# Substitutions in a minibinder designed against a bacterial acyltransferase

The target was an acyltransferase, or possibly one domain of it, from a Gammaproteobacteria bacterium. The site lay along a helix near its C-terminus and extended onto neighboring strands, loops and another helical segment.

Target sequence: MNMGSCCDSLTNAVNTEIRLDRVDDFRACCLNLAEQAQRTLEIFSHDLDATLYDRQPFLAAVKDFCLRSHINQVRILLQNNSQVQKKGHRLVELIRRLPSSMEIRRPNPDYIAHQENFLIADQRAYIRWRLSNRYQGEAVCDNRLKAQGLSNLFNEIWQCSQPDSDLRRLNL

Starting sequence of the 66-residue binder: SFEEFFRELGKKSPEAIKEIFDALSALIREVARRGREEGKESDESKKLRVKIASFQYRVSMHDNPN

This is the structural model for those sequences.
Amino acid sequence: MNMGSCCDSLTNAVNTEIRLDRVDDFRACCLNLAEQAQRTLEIFSHDLDATLYDRQPFLAAVKDFCLRSHINQVRILLQNNSQVQKKGHRLVELIRRLPSSMEIRRPNPDYIAHQENFLIADQRAYIRWRLSNRYQGEAVCDNRLKAQGLSNLFNEIWQCSQPDSDLRRLNL
Amino acid sequence: SFEEFFRELGKKSPEAIKEIFDALSALIREVARRGREEGKESDESKKLRVKIASFQYRVSMHDNPN
Repeated sequence: MNMGSCCDSLTNAVNTEIRLDRVDDFRACCLNLAEQAQRTLEIFSHDLDATLYDRQPFLAAVKDFCLRSHINQVRILLQNNSQVQKKGHRLVELIRRLPSSMEIRRPNPDYIAHQENFLIADQRAYIRWRLSNRYQGEAVCDNRLKAQGLSNLFNEIWQCSQPDSDLRRLNL
Repeated sequence: SFEEFFRELGKKSPEAIKEIFDALSALIREVARRGREEGKESDESKKLRVKIASFQYRVSMHDNPN
């Protein structure tokens, strides 16, 4: 099955876990999650992986999501902002233009469950992978029990995090 | 201690573990909610909430909680 269509067809595959092992599959899934999101996008990321998140199709999908409704929210927990500061990142540029819809924070490293990245849409669908497992992970397009568990973890870390002041002043 | 608690918990069925941690999570969230309404939540309370949410997540993914 073409991974670019996996989330489009997964409305018939509730609770189905899809294993991913190629970067193009990750790109397609992240794009599909952003395109299908109705209310929330939550990103927990080590370095805001530019290979996945600094791509025009993904940026356009996130922008359209934010502009579709004023209640749509994108929240990003970024553990390490050094690559973004050095190289720039177009998702961060978008956050500055849409501050009522998007927020980026630094988690407190003392509280982090180690070594995962994930993107969650609507507390229903997600992609996740361990930091050590370069582009090997799983996607679930409709499992509210699992997605809400991951979103609850995100929210608990979020409540203990701080706005990322370094990224509010990017010189780009 | 939390180490002994988690060790004994690991001997229980996944369903029992989930029920115990759902109840514990609800209690700790209520205590934290009251602390936030008063403008202070202890650092220990914040760490505990994250640790419990991480454990619940691992259980929901069928991962070994220890």

All structures and outcomes described here were computed, and none rests on an experimental measurement of affinity.

The starting binder engaged mainly through helix 3. Its Lys46, Lys47 and Val50 lay against target Tyr111, its Arg49 formed a salt bridge with target Glu156, and its Ala53 met target Leu153 and Glu156. Farther along, binder Tyr57 hydrogen-bonded to target Glu116 and Arg128, and binder Met61 rested nearby. In each trial, a script chose substitutions in the best design so far, termed the template.

## Trial 1: K46Y and R58T

K46Y with R58T was predicted to be strongly deleterious. Binder Lys46, in helix 3, had rested against target Tyr111 and Cys160, whereas binder Arg58 had no persistent partner. The variant could not be placed reliably on the target. A rigid ring may have fitted poorly where flexible lysine had lain, although neither substitution was tested alone.

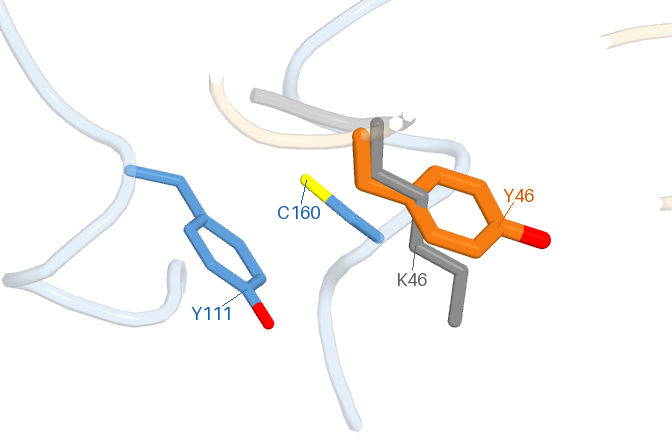
K46Y beside target Tyr111 and Cys160, with the old side chain in gray, the new one in orange and target residues in blue. Only one of the repeated predictions is pictured each time, with dashes for its possible hydrogen bonds; the text goes by what most predictions agree on, which may be fewer bonds.

## Trial 2: A53K, S54M and H62D

With A53K, S54M and H62D, the design ranked far worse, and its position on the target became uncertain. Binder Ala53 had sat against target Leu153 and Glu156, while binder Ser54 and His62 had only grazed target Leu153 and Lys146, respectively. One plausible cause was a lack of room for lysine where the binder and target helices met.

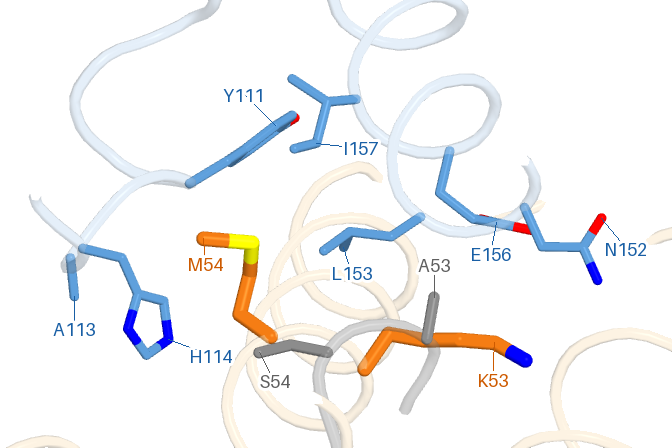
S54M and A53K, with target residues including Asn152, Leu153 and Glu156.

## Trial 3: K47V, R49N and M61Q

The combination of K47V, R49N and M61Q was computed to be highly unfavorable and yielded no dependable pose. Binder Lys47 had contacted target Tyr111, and binder Met61 had lain against target Tyr126, Arg128 and Lys146. Binder Arg49 had paired with target Glu156 and hydrogen-bonded to target Gln159. Short, neutral asparagine cannot reproduce that salt bridge, but any of the three changes could have contributed.

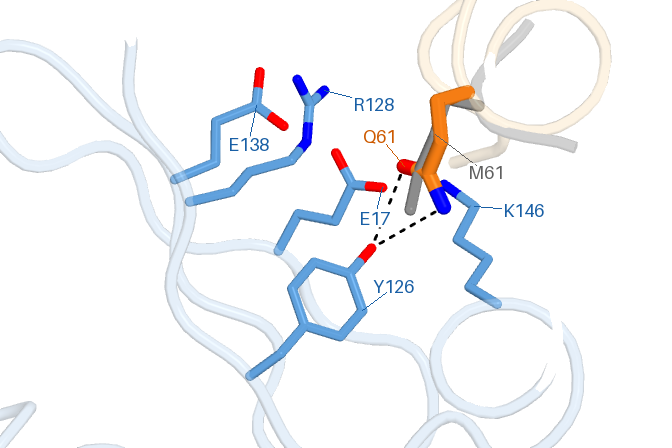
M61Q, with target residues including Tyr126, Arg128 and Lys146.

## Trial 4: S54Y and F55L

After S54Y and F55L, the modelled interface improved, and this design became the template. Where serine had scarcely reached target Leu153, binder Tyr54 lay against target Ile112, Ala113, Glu116 and Leu153 and hydrogen-bonded to Glu116 and Arg130. Binder position 55 had no lasting contact before or after. The added reach of tyrosine was therefore a plausible explanation, though its effect was not isolated.

The binder also shifted. Its Lys47 gained a salt bridge with target Asp110, its Arg58 approached the like-charged target Arg130, and its Asp43 and Lys46 lost interactions with target Tyr111.

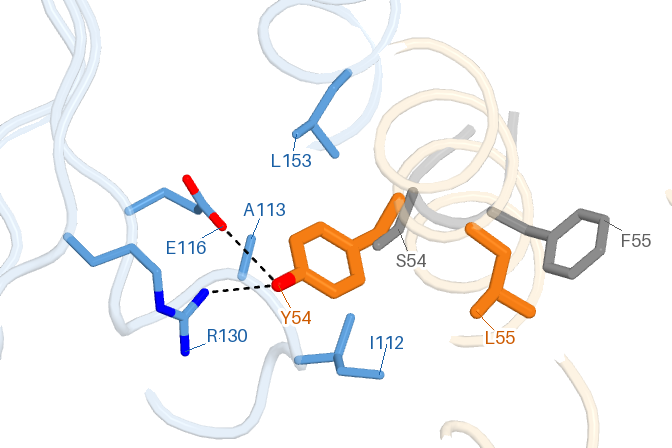
S54Y and F55L, with target Ile112, Ala113, Glu116, Arg130 and Leu153.

## Trial 5: Y54F and R58W

Y54F with R58W ranked far worse than the new template. Lacking the hydroxyl, binder Phe54 lost the hydrogen bonds to target Glu116 and Arg130 and retained packing only with target Ala113 and Leu153. Binder Trp58 removed the positive charge near target Arg130 but found no stable partner. The lost contacts may have mattered in this pose, or the bulky tryptophan may have carried its own cost.

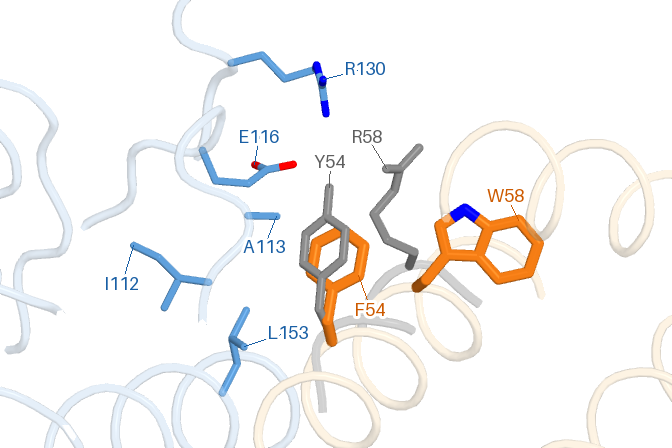
Y54F and R58W, with target Ile112, Ala113, Glu116, Arg130 and Leu153.

## Trial 6: Y57N and M61E

The pair Y57N and M61E was computed to be unfavorable. Binder Tyr57 had combined hydrogen bonds to target Glu116 and Arg128 with packing against target Leu150 and Leu153. In a shifted pose, binder Asn57 reached only target Leu150 and the backbone of Gly149, and binder Tyr54 lost target Glu116. Binder Glu61 exchanged methionine's packing for a salt bridge with target Arg128, which apparently did not compensate.

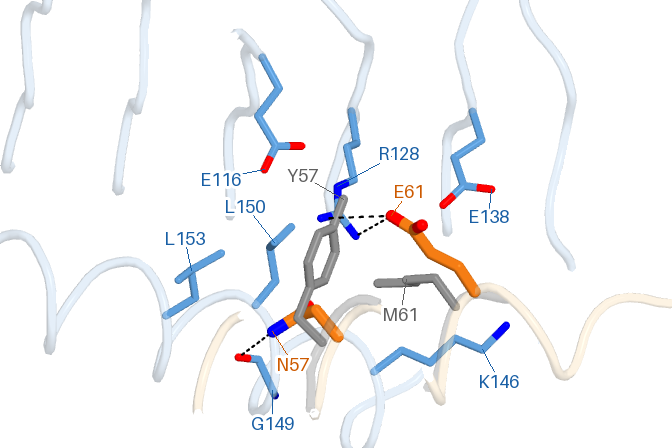
Y57N and M61E, with target residues including Glu116, Arg128, Gly149 and Leu150.

## Trial 7: E19A, I52L and D63Y

Together, E19A, I52L and D63Y were predicted to be strongly beneficial, and all were carried into the template. In the binder's C-terminal loop, Asp63 had lacked a regular partner, whereas Tyr63 lay against target Leu145, a nonpolar side chain suited to an aromatic neighbor. The pose changed, bringing Phe21 of binder helix 2 onto target Leu145, Gln148 and Gly149.

Binder Lys47 lost its salt bridge with target Asp110, and binder Tyr54 now packed only against target His114 and Leu153. Covering target Leu145 may have outweighed these losses. Binder positions 19 and 52 stayed out of the interface, but could have contributed indirectly.

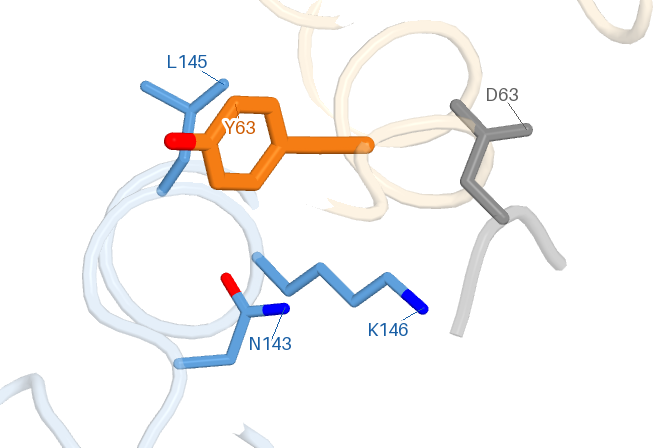
D63Y near target Asn143, Leu145 and Lys146, with the old binder superimposed on the new pose.

## Trial 8: F21N and Y57H

With F21N and Y57H, the modelled interface deteriorated. Binder Asn21 kept only a glancing contact with target Leu145 in place of phenylalanine's broad packing. Binder His57 still hydrogen-bonded to target Glu116 and met target Leu150 and Leu153, but lost Arg128 and Gly149. Both smaller, more polar side chains probably covered the site less well, although their effects could not be separated.

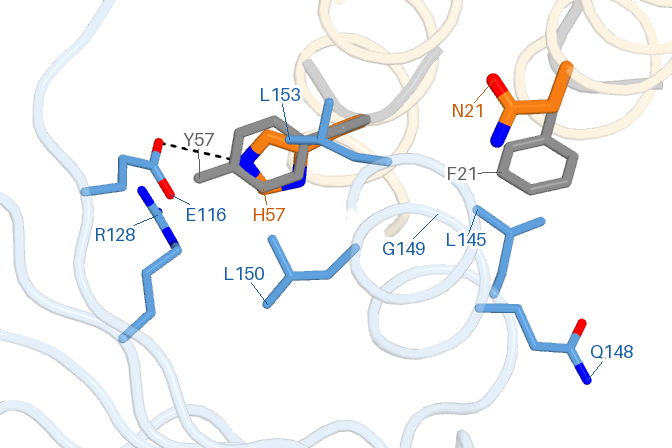
Y57H and F21N, with target residues including Glu116, Arg128, Leu145 and Gly149.

## Trial 9: K18E and H62Q

K18E with H62Q was predicted to be neutral, leaving the template unchanged. In binder helix 2, Glu18 settled against target Leu145, which lysine had only brushed, while binder position 62 remained unengaged. A charged side chain may have gained little from lying against leucine.

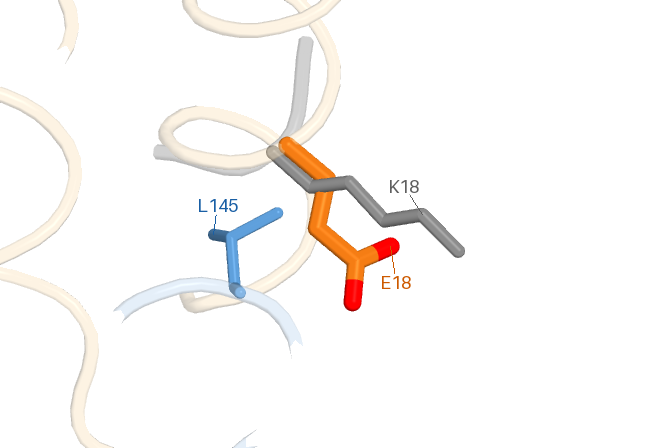
K18E beside target Leu145.

## Trial 10: L9I, V31I and K51E

The design carrying L9I, V31I and K51E ranked about level with the template and was not retained. These positions, in binder helices 1, 2 and 3 respectively, had no sustained target contact before or after. This may explain why even a charge reversal was tolerated.

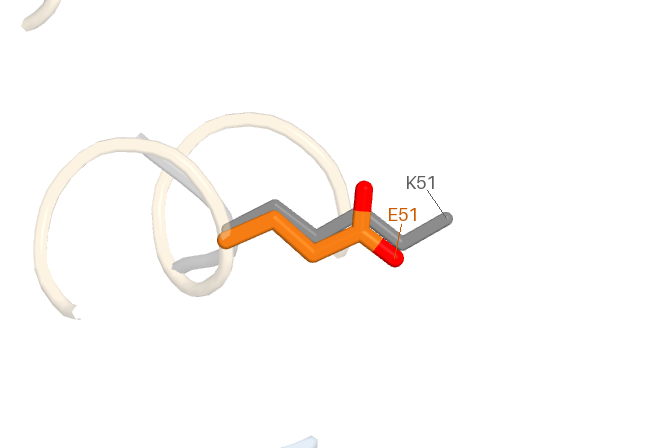
K51E, with no target residue near enough to be drawn.

## Trial 11: R49I and S60E

R49I and S60E were computed to be strongly unfavorable, and no reliable complex emerged. Isoleucine could not supply the polar links of binder Arg49 to target Glu156 and Gln159. Binder Ser60 had lightly touched target Leu145, Lys146 and Gly149, where a larger, charged glutamate might have fitted poorly. Alongside trial 3, this suggested a need for Arg49, without isolating it.

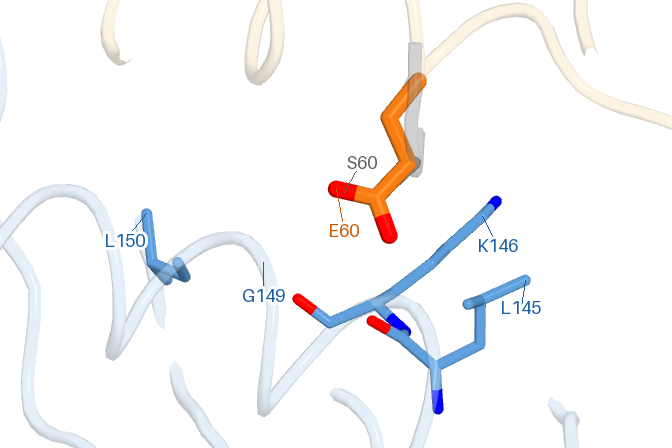
S60E, with target Leu145, Lys146, Gly149 and Leu150.

## Trial 12: I17K and A53V

On introducing I17K and A53V, the modelled interface deteriorated sharply. Binder Lys17 lost isoleucine's faint contact with target Leu145. Binder Val53 kept alanine's partners and added target Asn152, but binder Arg49 and Val50 lost target Gln159 and Ile157, respectively. Meanwhile, binder Lys47 regained contact with target Asp110, and binder Tyr54 with target Glu116.

The contacts alone did not explain so large a decline. Branched valine may have crowded the helices, as proposed for lysine in trial 2, or the charge at position 17 may have disturbed the binder's fold.

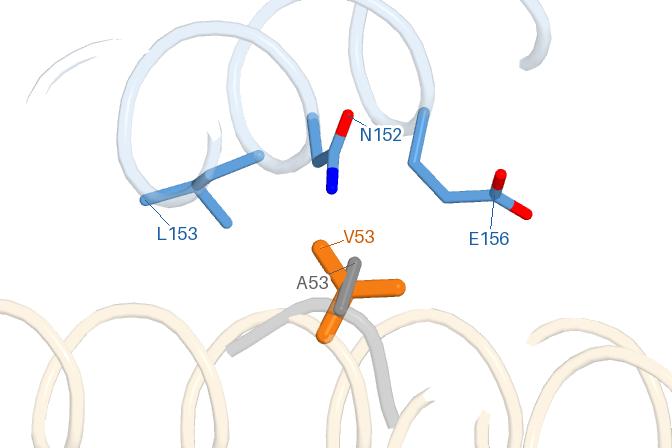
A53V, with target Asn152, Leu153 and Glu156.

## Trial 13: K18R, I28M and Y54Q

The set K18R, I28M and Y54Q was predicted to be neutral and was not adopted. Binder Arg18 grazed target Leu145 as lysine had, and binder Met28 lost a marginal contact with target Glu156. Binder Gln54 only skimmed target Ala113 and Leu153, giving up tyrosine's packing. Elsewhere, binder Tyr63 gained target Asn143 and binder Arg49 lost target Gln159. Tyr54 thus appeared replaceable in this template, perhaps because its earlier hydrogen bonds were already absent.

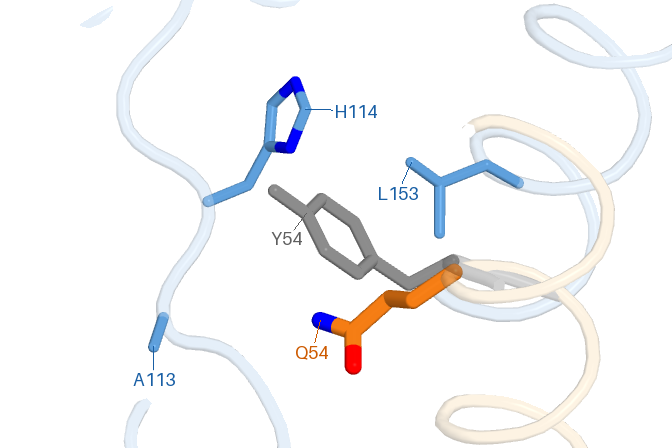
Y54Q, with target Ala113, His114 and Leu153.

## Trial 14: D43P and L48V

D43P with L48V left the ranking essentially unchanged, and the template was kept. Binder Pro43, like aspartate, only brushed target Tyr111, and binder position 48 stayed outside the interface. Proline was probably tolerated because it lay near the start of helix 3, where a backbone amide hydrogen is less needed.

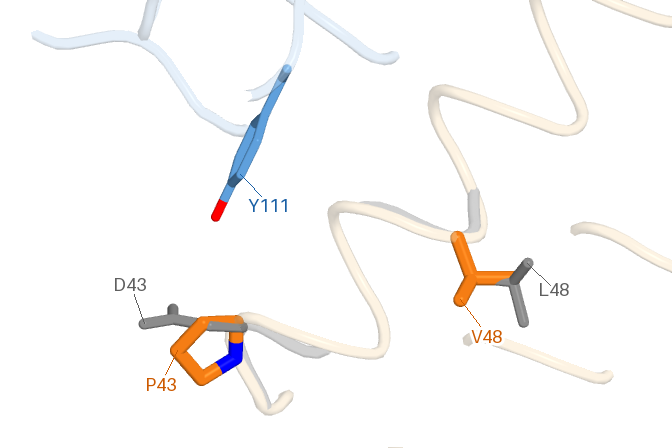
D43P and L48V, with target Tyr111.

## Trial 15: S60A and N64E

S60A and N64E were computed to be neutral and were not carried forward. Binder Ala60 preserved serine's light contacts with target Leu145, Lys146 and Gly149, while binder loop position 64 remained without a steady partner. In light of trial 11, position 60 may have needed small size more than a hydroxyl.

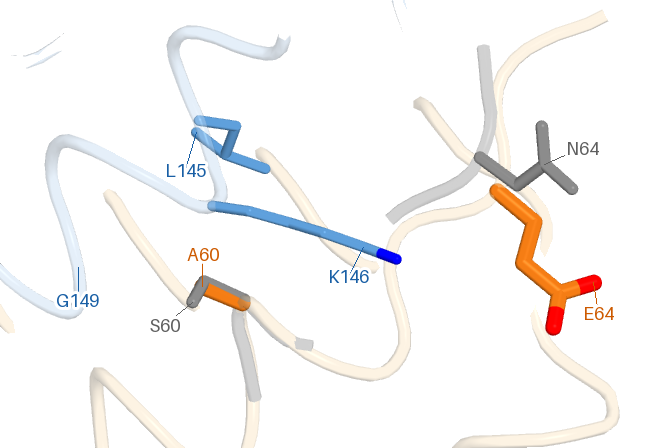
S60A and N64E, with target Leu145, Lys146 and Gly149.

## Trial 16: D43P and Q56N

With D43P and Q56N, the design ranked about the same, so the template stood. Binder Pro43 again grazed target Tyr111. The shorter binder Asn56 lost glutamine's hydrogen bond to target Asn152, while binder Met61 gained packing with target Tyr126 and binder Asn64 hydrogen-bonded to target Lys146. The lost bond was presumably either minor or offset by these gains.

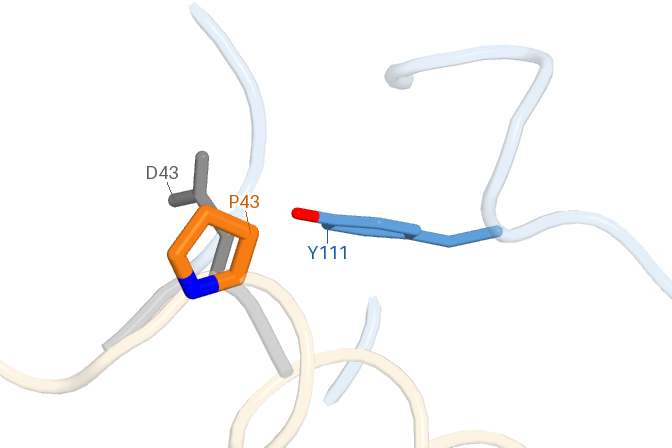
D43P beside target Tyr111.

## Final design: E19A, I52L, S54Y, F55L and D63Y

The best design arose in trial 7 and included the substitutions from trial 4. It ranked far better than the starting binder, and its interface was predicted with confidence.

Final sequence: SFEEFFRELGKKSPEAIKAIFDALSALIREVARRGREEGKESDESKKLRVKLAYLQYRVSMHYNPN

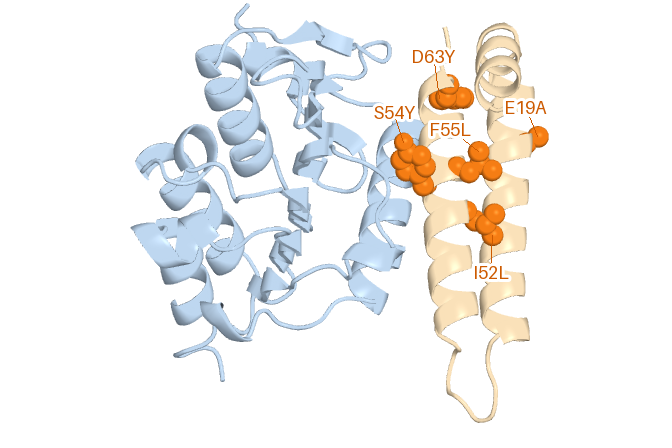
The whole final complex, with the target in pale blue, the binder in pale orange and side chains that differ from the start as orange spheres.

The predictions favored a binder whose helix 3 carried the interface. Its Lys46, Lys47 and Val50 supplied aliphatic packing around target Tyr111, and its long, positive Arg49 paired with target Glu156. Small binder Ala53 fitted against target Leu153, while binder Tyr57 offered a ring to target Leu150 and Leu153 and hydrogen bonds to target Glu116 and Arg128. Binder Met61 met target Lys146, and the aromatic binder residues Phe21 and Tyr63 extended coverage to target Leu145. Binder positions 18, 43, 54 and 56 tolerated the alternatives tried in the final template.

Because substitutions were always combined, individual preferences remained inferences. The predictions argued against enlarging binder position 53, removing Arg49, shrinking the aromatics at 21 and 57, or making position 61 polar. They also disfavored designs with tyrosine at 46, lysine at 17, glutamate at 60, or Phe54 together with Trp58.